# Tuning a nanobody against a Chloroflexota decarboxylase-domain protein

The target was the oxo-4-hydroxy-4-carboxy-5-ureidoimidazoline decarboxylase domain-containing protein from a Chloroflexota bacterium.

Target sequence: MSDDLRSVFERSPTLLERLIPRLTADDSPEDVVEKTRVIIEELPETDQIAILEAHPRIGAPVSTLSEPSRREQGAEAEASVLRELMTLQAQYERAFGFRFVVFVAGRSKEQLLPVLRERLTRSRHAELRAGIDAFLAISLDRLRKARAEAR

Starting nanobody, numbered sequentially along the chain: QVQLVESGGGSVQPGESLRLSCQASGRDSRLFSAAWYRQAPGKQRELVARISPFIEPTYGDSAWGRFTISRDNTRNTVYLQMTSLNVEDTAVYYCNGNSYSRDDLKEKLDYWGRGTQVTVSS

Computed backbone of the complex, before any changes:
Amino acid sequence: MSDDLRSVFERSPTLLERLIPRLTADDSPEDVVEKTRVIIEELPETDQIAILEAHPRIGAPVSTLSEPSRREQGAEAEASVLRELMTLQAQYERAFGFRFVVFVAGRSKEQLLPVLRERLTRSRHAELRAGIDAFLAISLDRLRKARAEAR
Amino acid sequence: QVQLVESGGGSVQPGESLRLSCQASGRDSRLFSAAWYRQAPGKQRELVARISPFIEPTYGDSAWGRFTISRDNTRNTVYLQMTSLNVEDTAVYYCNGNSYSRDDLKEKLDYWGRGTQVTVSS
């Protein structure tokens, strides 16, 4: 079993159980992520929310982050930026009932503030979909990096 | 089972534009990747454009710079925007797509539309 999959799908062992029997040796990172999307779309909403809840909040203490999460969140931000991020994430979770998940894609925590503010204006259904799409984008990035490192 | 239906073909003059649409329908009809192919009279079928998740679209030599492939996943529709058409673009245009078998997700199932005619003539 590849360490890549365990690293990519951190804290999602039930998803891994469904995914592994469906993989083939020739699957690309894109194939793996597409299969993951199909599996997630067939799950009840409560299980989809559990997938989002497995990801850390932006700005969580570094000691609580997995190595992939530390790389993705990047450098520390000013205290005022962190406070606002935590306030907005709490507001997000109160409004929608699940964690805010975003594919950071190299952006600073300051650059995520307007993203979070804009997403707070959307419907719950749109945000559940956006969270799952972000999870899939994160998974793809991790798989591509893991495959590149193994070469 | 997925069905692909092309529309938007027709007759136009050189230099004009057309937009082709490919609607995917049926149970579990969301495609993984999609493409447009064309076949002119007396020629082999050739790739025009391909769109896949997470990578840039690719274009055949005859289409590069003039055509744009795009998709709308909420409508399960793939588009080909064609501009600066010339007589050599006259062909039947086919939509192609694939998805994973929902049973075990191990097999890519390949689908073809019946085609739509594009005719460019003065």

All structures and binding outcomes here were predicted by computer, not measured.

## 1. F54S

Under F54S, the predicted interface became stronger. Phe54, in the binder's CDR2 loop, had rested against the target's Val33 and Leu140 and made a backbone hydrogen bond to Arg144. Serine only grazed that hydrophobic patch, but binder Pro53 gained contact with target Arg37, so removing the ring may have let the loop settle differently. This variant became the working design.

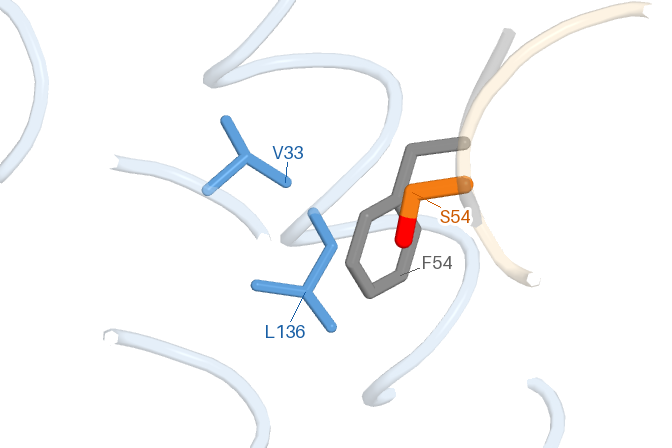
F54S near target Val33 and Leu136, with the old binder overlaid on the new pose (old side chain gray, new orange, target residues blue). Throughout, dashed lines are the polar contacts of just the one model drawn; a bond that most other predictions lack is treated as absent in the text.

## 2. K106T

With K106T, the complex was predicted to form far less readily. Lys106 in CDR3 had lain against the target's Arg22 and Thr24, and short, branched threonine probably lacked that reach. The variant could not be placed reliably on the target, and lysine stayed.

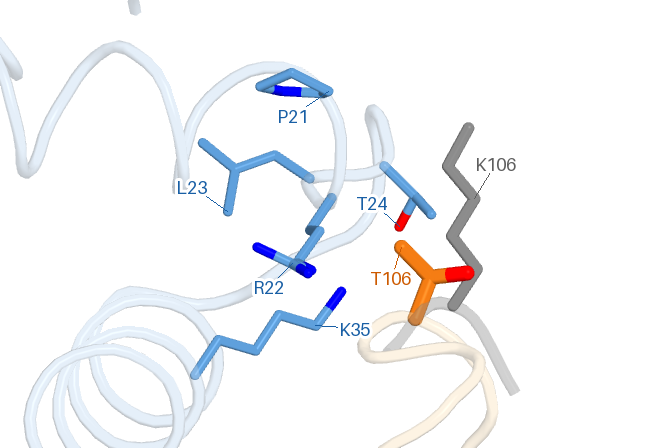
K106T overlaid on the earlier pose, with target Pro21, Arg22, Leu23, Thr24 and Lys35.

## 3. D104N/K106R

There was reason to expect weaker binding from D104N/K106R. The binder's Asp104 had only brushed target Arg22, while its Lys106 packed there. Arginine preserved the positive charge at 106, but that was not enough alongside the neutral Asn104. No dependable structure showed which mutation mattered, and both were dropped.

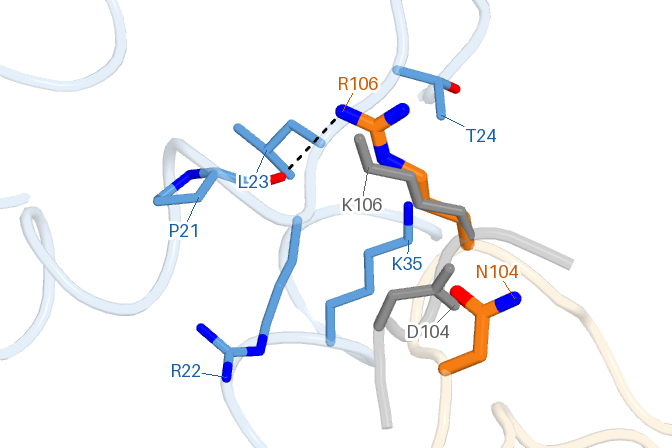
D104N/K106R beside target residues Pro21 through Thr24, and Lys35.

## 4. R30H/F32M/E56L/L105I

As a result of R30H/F32M/E56L/L105I, predicted affinity fell sharply. The binder's Arg30 and Glu56 had formed salt bridges with target Glu41 and Arg144, respectively, and its Phe32 had touched target Glu34. Binder Leu105 had nestled among the target's Arg22, Lys35, Val38 and Ile39. With all three loops altered and the new pose uncertain, no single mutation could be blamed. None was kept.

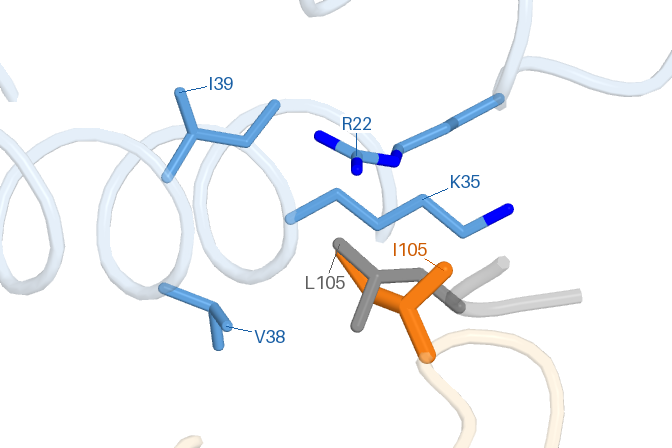
L105I among target Arg22, Lys35, Val38 and Ile39.

## 5. S52G/P53L

Under S52G/P53L, the modelled interface grew stronger. Leu53 in CDR2 kept proline's contact with target Arg37 and added a backbone hydrogen bond to Glu34, which binder Gly52 now skimmed. Trading rigid proline away and adding glycine plausibly freed the backbone.

The binder's Phe32 also reached target Val38 and its Ile55 reached Val33, although its Tyr100 and Leu105 lost packing against target Glu34 and Ile39, respectively. Both mutations joined the working design.

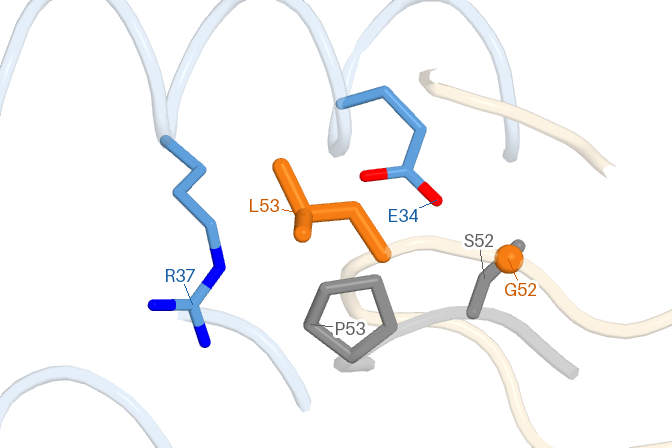
S52G/P53L with target Glu34 and Arg37.

## 6. R30Y/F32Y/E56D/Y100V

With R30Y/F32Y/E56D/Y100V, the complex was expected to form much less readily. Tyr100 in CDR3 had hydrogen-bonded to target Asp31 and leaned on Lys35, and valine offered neither its hydroxyl nor its ring. The variant also removed the charge paired with target Glu41, shortened the acid paired with Arg144, and added a hydroxyl to the ring beside Val38. It yielded no trustworthy pose and was set aside.

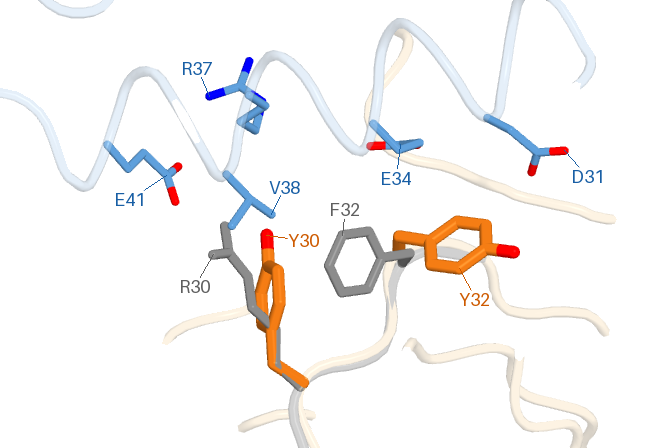
R30Y/F32Y overlaid on the earlier pose, with target Asp31, Glu34, Arg37, Val38 and Glu41.

## 7. G52F/L109Y

The prediction for G52F/L109Y pointed to weaker binding. The binder's new Phe52 packed against target Glu30, Val33 and Leu140, while position 109 made no lasting contact before or after.

However, the binder shifted. Its Leu53 lost hold of target Glu34 and Arg37, and its Phe32 left Val38. Binder Arg30 gained a backbone hydrogen bond to target Arg37 but approached the like-charged Arg129. These costs may have outweighed the new packing, and the working design stood.

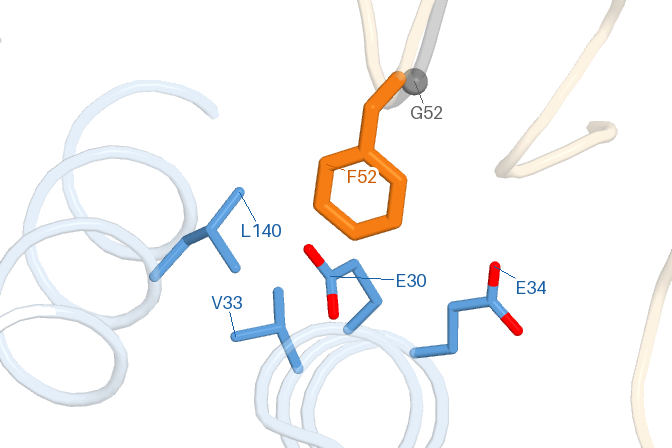
G52F with target Glu30, Val33, Glu34 and Leu140, the old binder overlaid on the new pose.

## 8. R30I/L53E

R30I/L53E brought a large drop in computed affinity. Isoleucine could not reproduce binder Arg30's salt bridge to target Glu41. Glutamate at 53 might have paired with target Arg37, but it also risked repulsion from Glu34. Without a reliable pose those explanations remained guesses, and the pair was discarded.

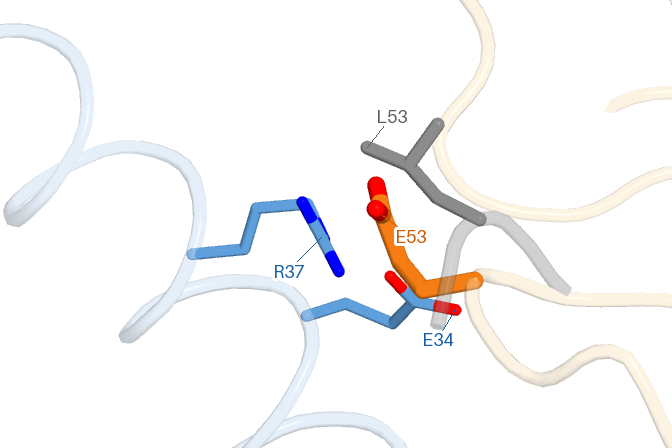
L53E overlaid on the earlier pose, with target Glu34 and Arg37.

## 9. R30L/G52P

Under R30L/G52P, the predicted interface became far weaker. Leucine again removed the charge facing target Glu41, while proline may have constrained CDR2 where glycine had lightly touched target Glu34. The binding geometry was unresolved, and neither mutation was retained.

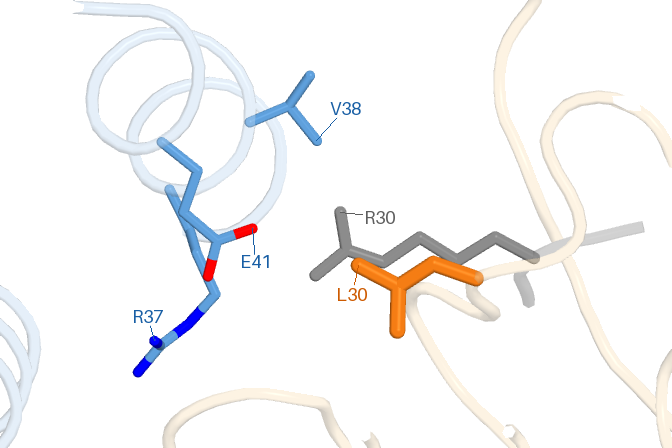
R30L near target Arg37, Val38 and Glu41.

## 10. R30K/S54N

With R30K/S54N, the modelled complex formed far less readily. In the working design, binder Ser54 hydrogen-bonded to target Glu34 and Arg37, an arrangement the larger asparagine may not have fitted. Lysine kept the charge facing target Glu41 but lacked arginine's broad hydrogen-bonding tip. Conservative as the pair looked, it gave no convincing pose and was rejected.

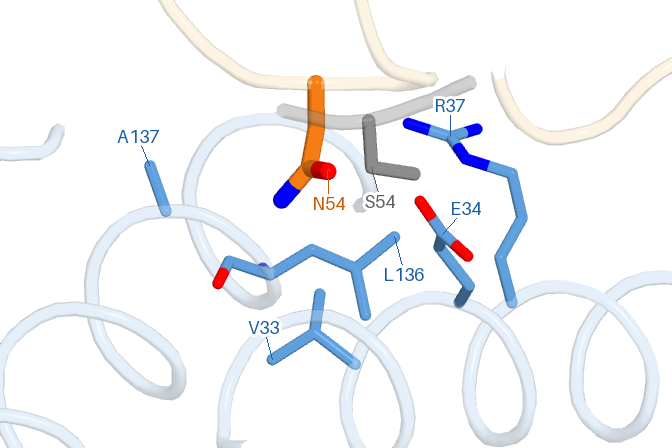
S54N with target Val33, Glu34, Arg37, Leu136 and Ala137.

## 11. G52A/I55P

There was reason to expect that G52A/I55P weakened binding. Ile55 in CDR2 had packed against the target's Glu30, Val33, Glu34 and Leu140, whereas proline held no stable contact. Binder Ala52, like glycine, hardly met target Glu34.

The pose moved, breaking binder Ser54's hydrogen bond to target Arg37. CDR3 regained packing on target Glu34 and Ile39, apparently too little to compensate, so the working design was unchanged.

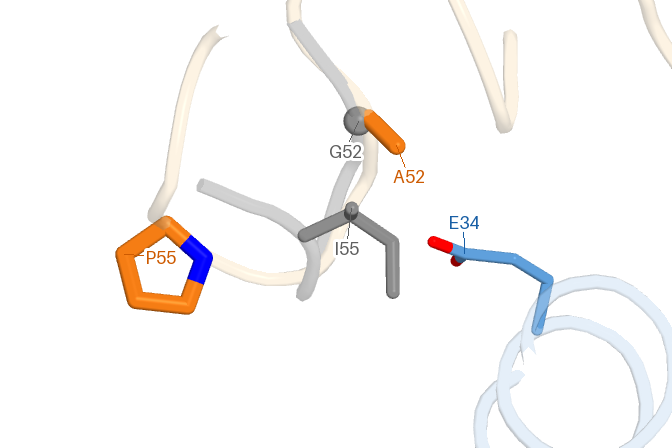
G52A/I55P near target Glu34, with the old binder overlaid on the new pose.

## 12. R30Y/G52F/P57A/N98L

As a result of R30Y/G52F/P57A/N98L, predicted affinity rose greatly. Tyrosine at binder position 30 exchanged the salt bridge with target Glu41 for packing on Arg37, and binder Phe52 covered target Glu30, Val33 and Leu140. Positions 57 and 98 had no persistent contacts before or after.

The pose shifted, bringing binder Ile55 against target Asp133, Leu136 and Ala137. The binder's Leu53 and Ser54 gave up their backbone hydrogen bonds to target Glu34, and its Phe32 left Val38.

Both aromatic mutations had appeared in losing variants. Perhaps they suited each other, since neutral Tyr30 would avoid the repulsion from target Arg129 suggested by variant 7, but indirect effects of P57A or N98L were also possible. All four entered the working design.

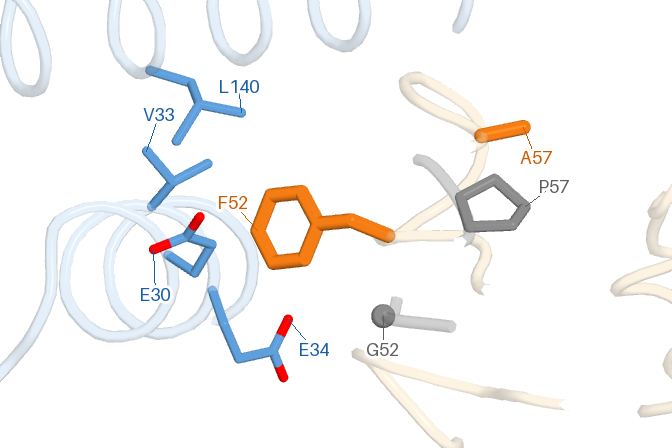
G52F/P57A with target Glu30, Val33, Glu34 and Leu140.

## 13. Y30L/S54L/D104H/K106P

Under Y30L/S54L/D104H/K106P, the computed interface became much weaker. Binder Lys106 had hydrogen-bonded to the backbone of target Pro21 and lain along Arg22 and Thr24, a role proline was unlikely to fill. The variant also removed the ring on target Arg37 and enlarged two residues that had only grazed target Asp133 and Arg22. No clear pose emerged to separate these effects, and nothing was carried forward.

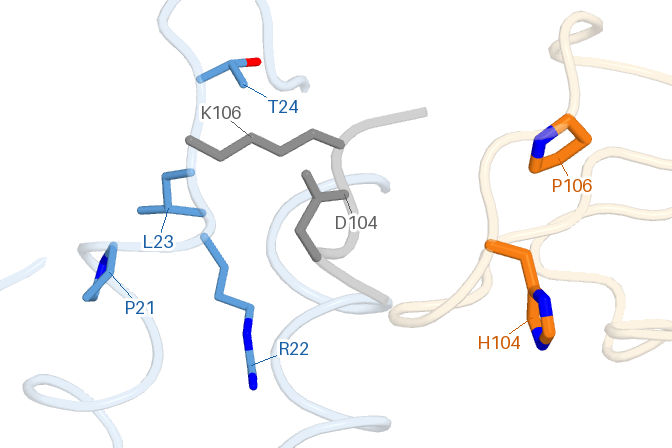
D104H/K106P overlaid on the earlier pose, with target Pro21 through Thr24.

## 14. L109Y/D110N

With L109Y/D110N, the complex was predicted to form about as readily as before. Neither CDR3 position engaged the target consistently, with the old side chains or the new. Binder Lys106 gained a hydrogen bond to the backbone of target Leu23 without evident benefit, and the pair was not adopted.

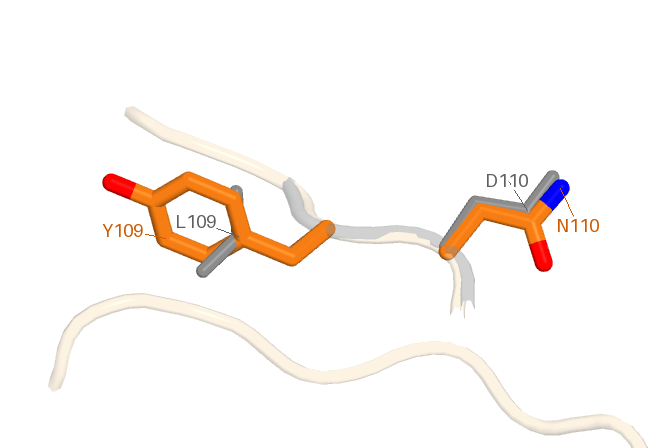
L109Y/D110N, with no target residue close enough to draw.

## 15. L109Y

L109Y alone was expected to leave binding about the same. Tyrosine, like leucine, stayed out of the interface, and the working design kept leucine. This hinted that the loss in variant 7 had come from G52F in that setting, although the surrounding sequence had since changed.

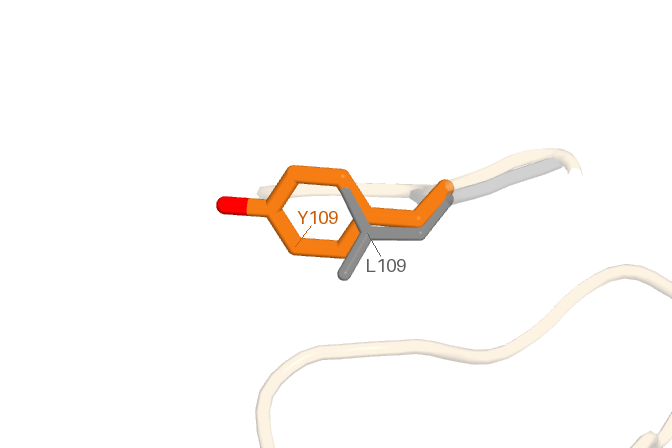
L109Y, with no target residue near enough to show.

## 16. F52S/S54D

As a result of F52S/S54D, modelled affinity decreased steeply. Serine removed the ring covering target Val33 and Leu140, while aspartate added a negative charge at a position near target Asp133. Lost packing and repulsion were both plausible, but the variant could not be positioned with confidence and was dropped.

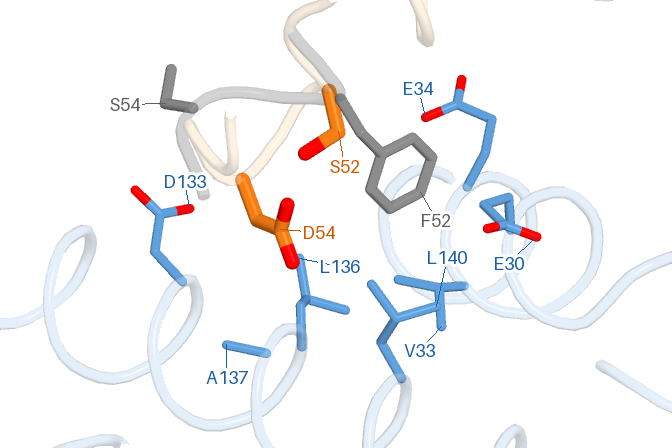
F52S/S54D overlaid on the earlier pose, with target residues including Glu30, Val33, Asp133 and Leu140.

## What the target wanted from a binder

The best design was variant 12, carrying R30Y/S52F/P53L/F54S/P57A/N98L relative to the start. It was predicted to bind far better than the starting nanobody, through a confidently modelled interface.

Final sequence: QVQLVESGGGSVQPGESLRLSCQASGRDSYLFSAAWYRQAPGKQRELVARIFLSIEATYGDSAWGRFTISRDNTRNTVYLQMTSLNVEDTAVYYCNGLSYSRDDLKEKLDYWGRGTQVTVSS

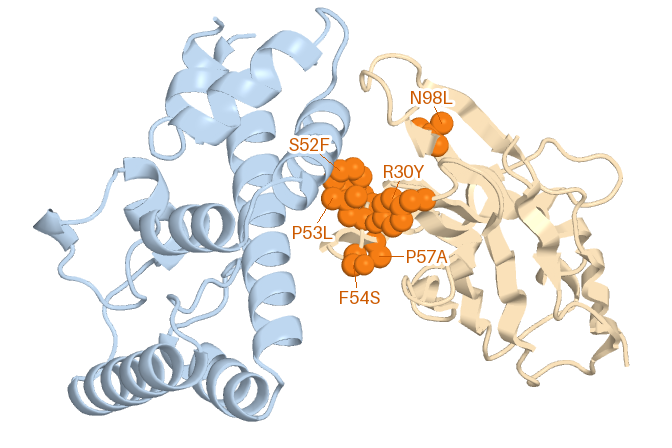
The final complex, with the target pale blue, the binder pale orange and side chains that differ from the start as orange spheres.

In CDR1 and CDR2, the predictions favored a combination of aromatic and hydrophobic side chains. Phe52 and Ile55 covered the target patch around Val33, Leu136, Ala137 and Leu140. The binder's Tyr30 and Leu53 met target Arg37, and its Phe32 met Glu34. The acidic binder residue Glu56 paired with target Arg144, despite lying near Glu30.

In CDR3, the favored design kept its original contact residues: Tyr100 and positive Lys108 for target Asp31, positive Arg102 for Glu41, hydrophobic Leu105 for Arg22, Lys35 and Val38, and long Lys106 for the stretch from Pro21 to Thr24.

The predictions argued most directly against shortening binder Lys106 to threonine. They also disfavored variants that put proline at 52, 55 or 106, or replaced the small Ser54, though those mutations never came alone. Changes at 109 and 110 offered little, while Tyr30 and Phe52 were favored only when they arrived together with Ala57 and Leu98.